Nanobody variants against a DUF1330 domain-containing protein

The binder covered a surface made of two helical stretches, their adjoining loops and a little strand, where charged side chains lay among nonpolar ones. The target was a DUF1330 domain-containing protein from Hyphomicrobiales, and the binder was a 119-residue nanobody. Every structure and binding outcome here came from computation, not experiment.

Target sequence: MMKGYWLIIGTEISDEGAQRDYGELWKPIAEKYAARINQLVTPPILLESRDAQRVIVVEFPSYEIARACYDDPAYQEARLLALKASKRELLIIQGDLV

Starting nanobody: EVQLVESGGGLVKPGGSLRLSCAASGFTFSSNPMFWFRQAPGKEREFVSAISVDGSTGYADSVKGRFTISRDNAKNSLYLQMNSLRAEDTAVYYCVTALQVGGSYEEYWGQGTLVTVSS

A model of the two together, with the target as the first chain:
Amino acid sequence: MMKGYWLIIGTEISDEGAQRDYGELWKPIAEKYAARINQLVTPPILLESRDAQRVIVVEFPSYEIARACYDDPAYQEARLLALKASKRELLIIQGDLV
Amino acid sequence: EVQLVESGGGLVKPGGSLRLSCAASGFTFSSNPMFWFRQAPGKEREFVSAISVDGSTGYADSVKGRFTISRDNAKNSLYLQMNSLRAEDTAVYYCVTALQVGGSYEEYWGQGTLVTVSS
């Protein structure tokens, strides 16, 4: 079965407190859905962007688990802090990146 | 060897209840998240519920309020209490875990237990 991924392309962090609070809420959510920030052998390189400065890949065991994580009310609460901390595009893809 | 063995499925009338069990072995149960998935005939598999090591839970909207996931780490067992069952809950229910293998997570699935909701 192929894995699921959140691909996040975001601006610089403009509210460090919100980002820290998001990280605290994210930890138990990541554990619940077996999510991890993908530690690719070579980090992604952002070659062209309008405003983005960061690329984050979050790996889940499956596409369905990646979708369930986003839809969890706990994540929807945490999401508000992430959006306070920066602007981002977030999408889900399916595949085998590693 | 990872083994996940589901039980407790059967035939039940609409509005009824069933309790599914999953016996787990071959990995450290208490250190890993556990999931229930289901697959109805002719449909793709569907996420039902998740439970973390500390007991926090997540549910698909279609079962929220009717199904309750729980775990007993001392017995290496996962449970799904299914109440107010509907015809659309008819499916094979699977116990699932995700274990880290070589730096990424791999899903492991049981063989499933059939739940039929019918008059």

Numbering runs sequentially along each chain, not by an antibody scheme. Initially, the binder's CDR2 lay against target E31 and K32, its CDR1 and framework covered target Y33, E64, I65 and A68, and its CDR3 reached target K3, R36, P61 and their neighbours. Each variant carried one mutation of the parent, the best design up to that point.

1. E107H replaced a CDR3 glutamate that rested against target M1 and P61 and hydrogen-bonded to S62. For binding, the mutation was predicted to be detrimental, and the parent was kept. The variant could not be placed reliably on the target. Histidine may have been unable to reproduce the bond to S62.

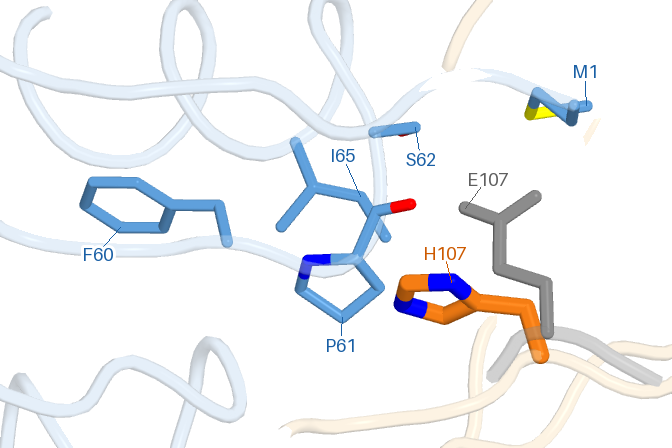
E107H overlaid on the parent's pose near target M1, P61 and S62, with the old side chain gray, the new one orange and target residues blue. Each close-up shows one of several predicted models, with close polar atoms joined by dashes; the discussion ignores those that don't recur across predictions.

2. G58A added a methyl group in CDR2, where glycine only grazed target K32, Y33 and D72. The variant was expected to bind about as avidly as the parent, which was retained. Alanine grazed the same residues, apparently adding little. Elsewhere, binder E107 gained packing against target S62, while binder R45 lost contact with target M1.

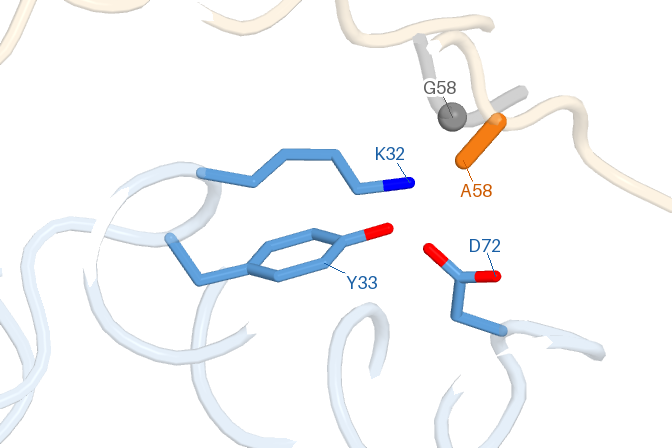
G58A beside target K32, Y33 and D72.

3. A98V enlarged a CDR3 alanine that sat against target P61. Once it was introduced, the modelled interaction weakened, so alanine stayed. No dependable binding geometry emerged, perhaps because a branched side chain needed more room than the proline allowed.

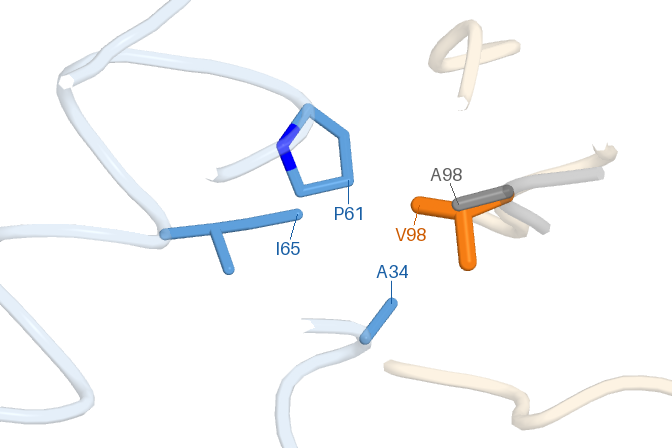
A98V with target A34, P61 and I65.

4. G58N put an amide at the CDR2 glycine that skimmed target K32, Y33 and D72. When it entered the parent, predicted binding improved greatly, and this variant became the new parent. Asparagine hydrogen-bonded to target Y33 and lay against D72. Binder P33 also gained packing, and binder S56 a hydrogen bond, with target K32, while binder E107 met target I65. The amide probably bridged a gap that glycine and alanine could not, steadying the loop.

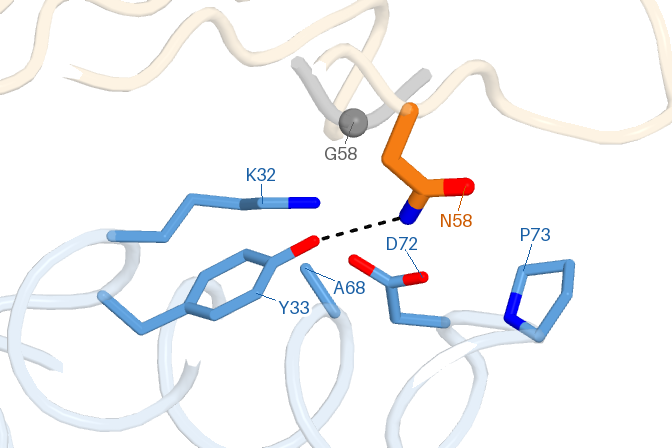
G58N among target K32, Y33, A68 and D72.

5. S52T added a methyl branch to a CDR2 serine lying against target K32. This variant was computed to bind far less tightly than the parent and was dropped. Its placement was uncertain, but the result suggested little spare room beside the lysine.

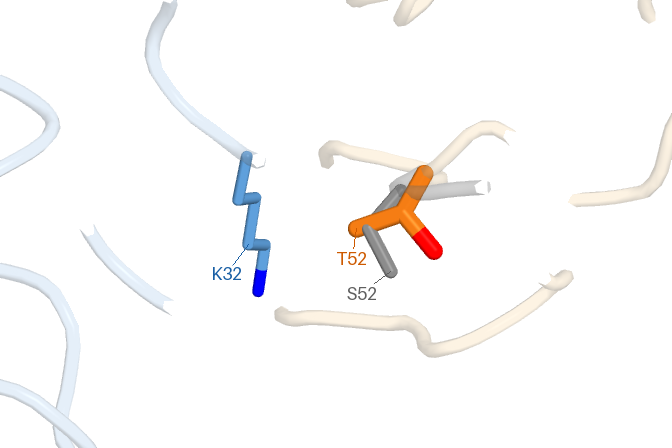
S52T next to target K32.

6. Y105W enlarged a CDR3 tyrosine that touched target A34 and made a backbone hydrogen bond to K3. The predicted verdict was severe impairment, and tyrosine was kept. No trustworthy complex was obtained. Tryptophan offered the same backbone atoms, so the likely difficulty was its different ring shape or missing hydroxyl.

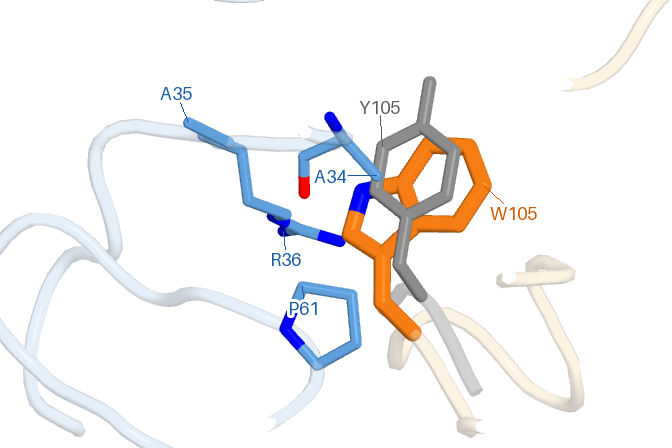
Y105W near target A34, R36 and P61.

7. S104W placed a bulky ring at a CDR3 serine that hydrogen-bonded to target K3. As far as predicted binding went, it was highly detrimental, and the parent stood. The new contacts could not be established. Tryptophan removed the hydroxyl and plausibly crowded a polar site.

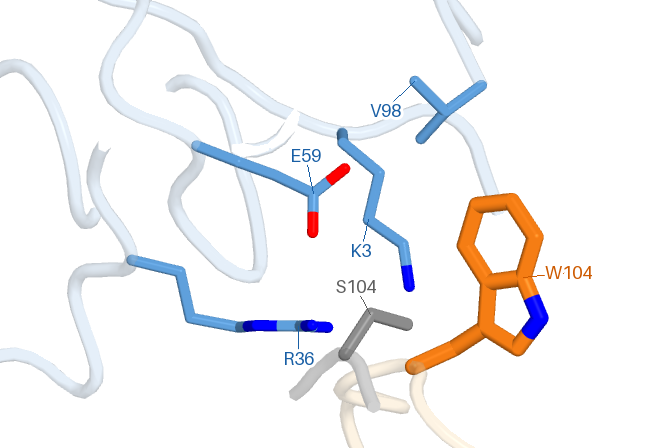
S104W with target K3, R36 and E59.

8. Y105L put an aliphatic side chain in place of the CDR3 tyrosine contacting target A34 and K3. The variant was expected to bind far less avidly than the parent and was set aside. It had no convincing position on the target. Together with the tryptophan result, this implied that hydrophobicity alone was insufficient, and that tyrosine's shape or hydroxyl mattered.

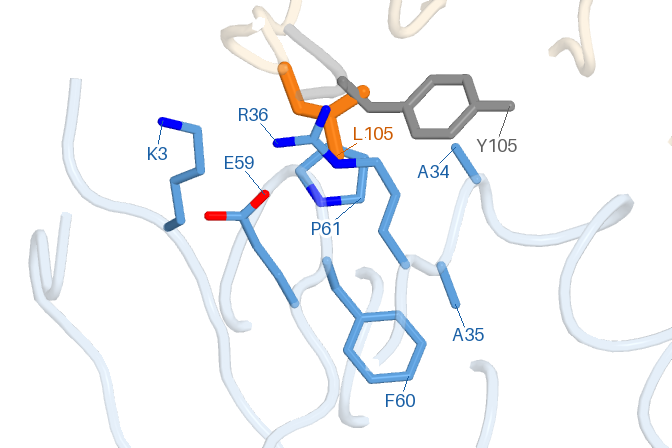
Y105L among target K3, A34, R36 and P61.

9. V53R introduced a positive charge at a CDR2 valine that leaned on target E31. With this mutation the modelled interaction strengthened, and arginine was carried forward alongside N58. It only brushed E31, so direct contacts did not explain the gain. Longer-range attraction was one possibility, since target E31 and binder D54 had placed negative charges close together in the starting design.

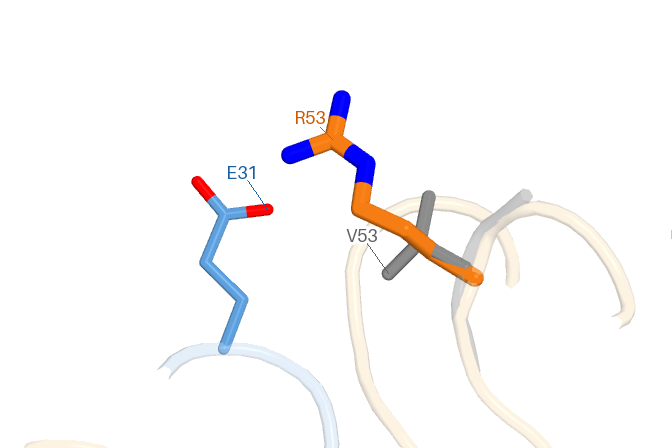
V53R beside target E31.

10. E107D shortened the CDR3 glutamate that now lay across target P61 and I65 while hydrogen-bonding to S62. When it was made in the parent, predicted binding was greatly weakened, so glutamate remained. No reliable arrangement was found. Because aspartate preserved the charge, glutamate's reach seemed important, and histidine had been no substitute either.

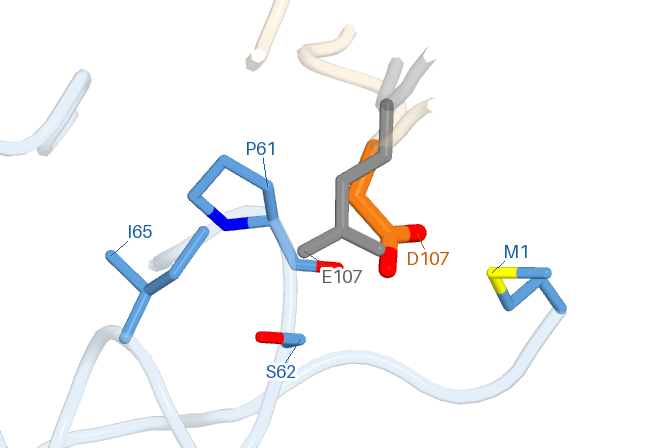
E107D near target P61, S62 and I65.

11. A50W put the largest side chain at a CDR2 alanine touching target Y33. The variant was computed to bind much less tightly than the parent and was discarded. Its binding geometry was unresolved. A space suited to a methyl group probably could not hold an indole ring.

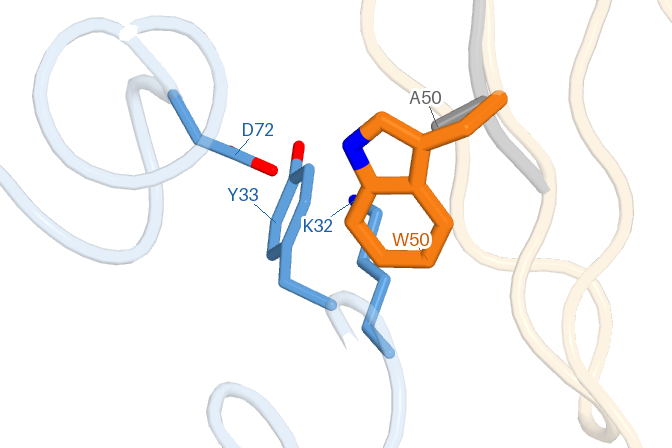
A50W superimposed on the parent's pose, with target K32, Y33 and D72.

12. N58V replaced the CDR2 asparagine, which in this parent hydrogen-bonded to target Y33 and the backbone of A68 and rested on D72. The computed verdict was a large impairment, and asparagine stayed. The complex could not be modelled with confidence. Valine's side chain cannot form hydrogen bonds, which offered a likely explanation.

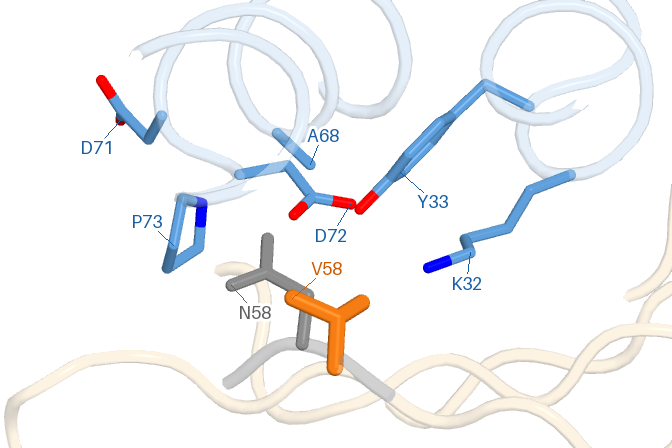
N58V among target Y33, A68 and D72.

13. S52R brought a long, positive side chain to the CDR2 serine beside target K32. For binding, it was predicted to be very harmful and was not adopted. No credible placement emerged. Repulsion from the lysine may have contributed, but neutral threonine had also fared badly, making limited space the simpler shared explanation.

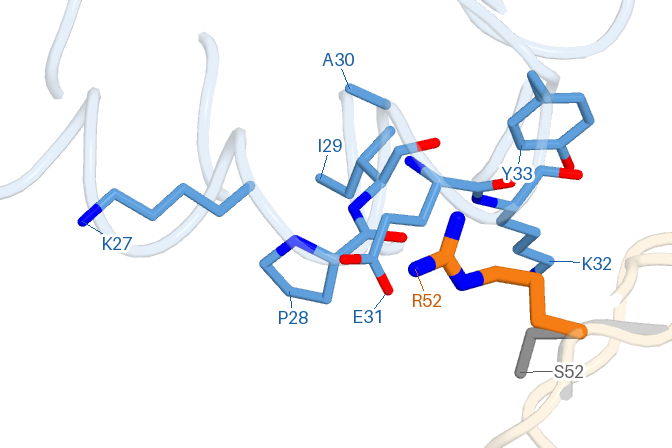
S52R laid onto the parent's pose, alongside target residues K27 through Y33.

14. S104D introduced an acid at the CDR3 serine, which now hydrogen-bonded to both target K3 and E59. The variant was expected to bind much less avidly, leaving the parent unchanged. Aspartate formed a salt bridge with target R36 but sat near the negative E59. Repulsion and the loss of serine's bonds probably outweighed the new pairing. Like tryptophan, aspartate lacked the small hydroxyl that could serve oppositely charged partners.

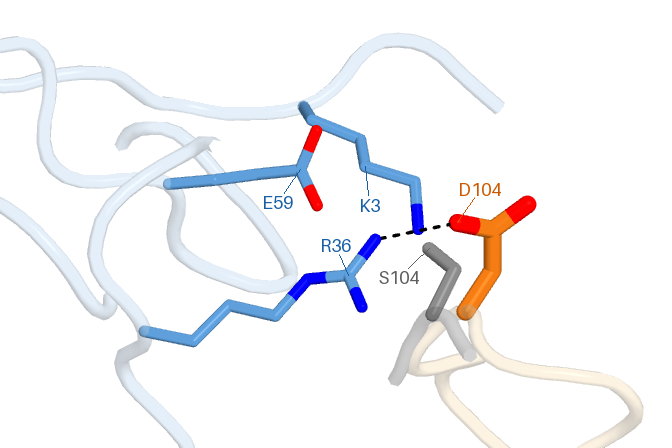
S104D beside target K3, R36 and E59.

15. N58A trimmed the CDR2 asparagine that engaged target Y33, A68 and D72. Once it was introduced, the modelled interaction weakened sharply, and the parent was retained. Alanine made only glancing contact with target K32, Y33 and D72, and binder A50 lost its packing against target Y33. The amide thus appeared to support neighbouring contacts as well as its own.

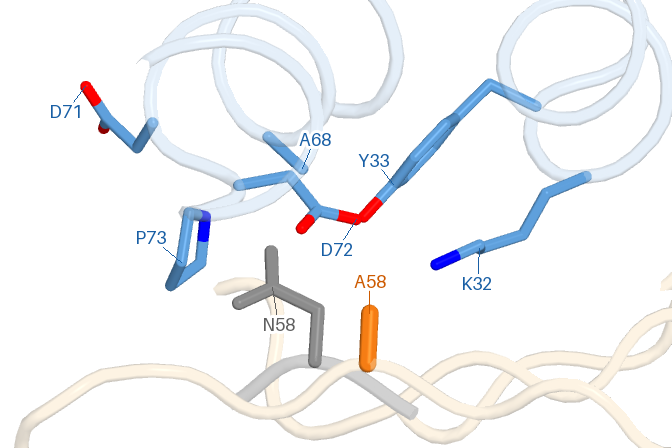
N58A with target K32, Y33, A68 and D72.

16. N58G restored the starting glycine in place of the asparagine bonded to target Y33 and A68. With this reversion, predicted binding fell steeply, so N58 was kept. Glycine scarcely reached the target, and binder P33 lost contact with target K32. Glycine, alanine and valine all lacked a polar side chain, which pointed to hydrogen bonding as asparagine's advantage.

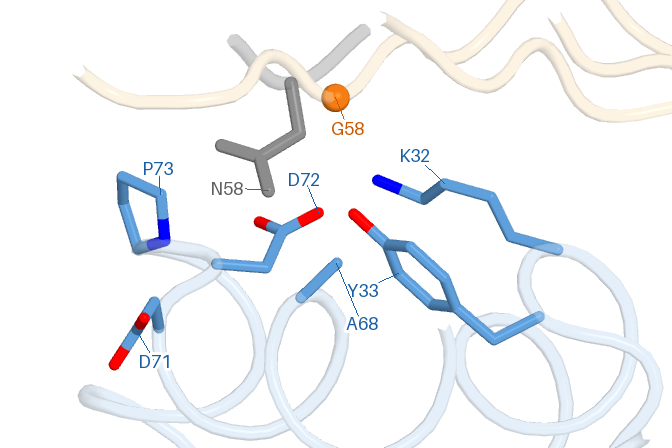
N58G near target K32, Y33, A68 and D72.

17. A50L lengthened the CDR2 alanine that sat against target Y33. This variant was predicted to bind far less tightly than the parent and was dropped. Leucine touched both target K32 and Y33, but binder F35 lost its packing against Y33 and binder S56 lost its hydrogen bond to K32. As suspected for tryptophan, extra bulk seemed to disturb the surrounding fit.

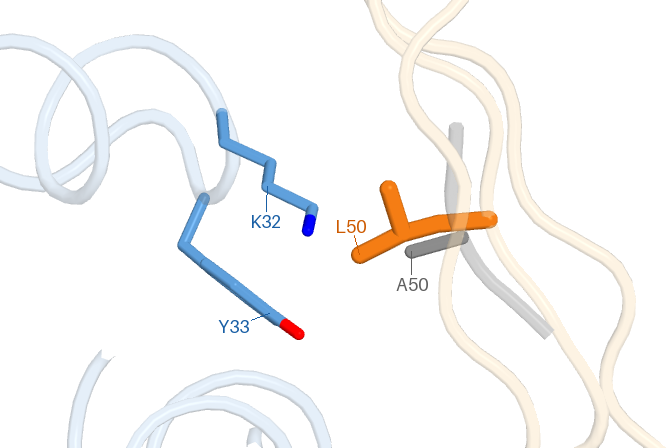
A50L next to target K32 and Y33.

18. S56Y placed an aromatic ring at the CDR2 serine that hydrogen-bonded to target K32. The predicted verdict was a major impairment, and serine remained. The variant's contacts were too uncertain to interpret. Tyrosine kept a hydroxyl, but probably held it too far out to preserve the bond.

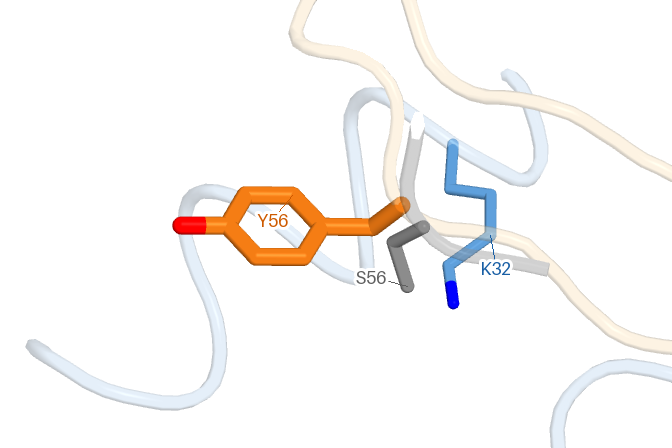
S56Y beside target K32.

The best design overall was variant 9, carrying G58N and V53R. It was predicted to bind far better than the starting nanobody, with moderate confidence in its modelled interface.

Final nanobody: EVQLVESGGGLVKPGGSLRLSCAASGFTFSSNPMFWFRQAPGKEREFVSAISRDGSTNYADSVKGRFTISRDNAKNSLYLQMNSLRAEDTAVYYCVTALQVGGSYEEYWGQGTLVTVSS

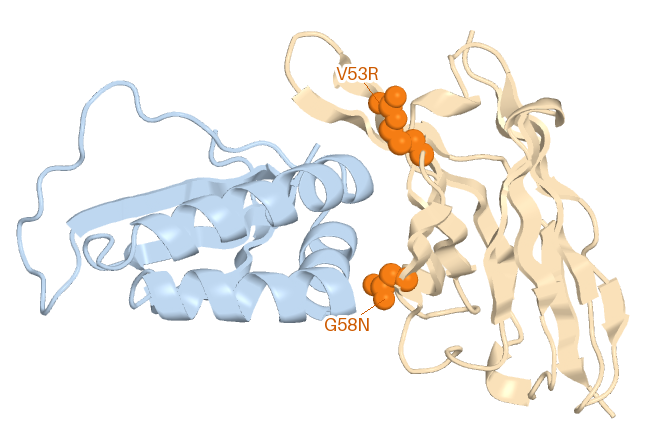
The whole final complex, with the target pale blue, the binder pale orange and the side chains differing from the start as orange spheres.

Against this target, the predictions favored well-placed polar groups and a close fit. In the binder's CDR2, they called for asparagine at 58 to bond with target Y33 and the A68 backbone, and small residues at A50, S52 and S56 around target K32 and Y33. Arginine was preferred to valine at 53, for uncertain reasons. In CDR3, they favored a small A98 against target P61, the S104 hydroxyl between target K3 and E59, Y105 against target A34, and the full length of E107 reaching target S62.

Binder F35, F37 and F47 supplied aromatic packing, while binder R45 and E106 formed salt bridges with target E64 and K3, respectively, although none of these positions was varied. The changes to avoid, according to the predictions, were enlarging the small contact residues, removing the amide at 58, exchanging Y105 for tryptophan or leucine, shortening E107, and placing an acid beside target E59.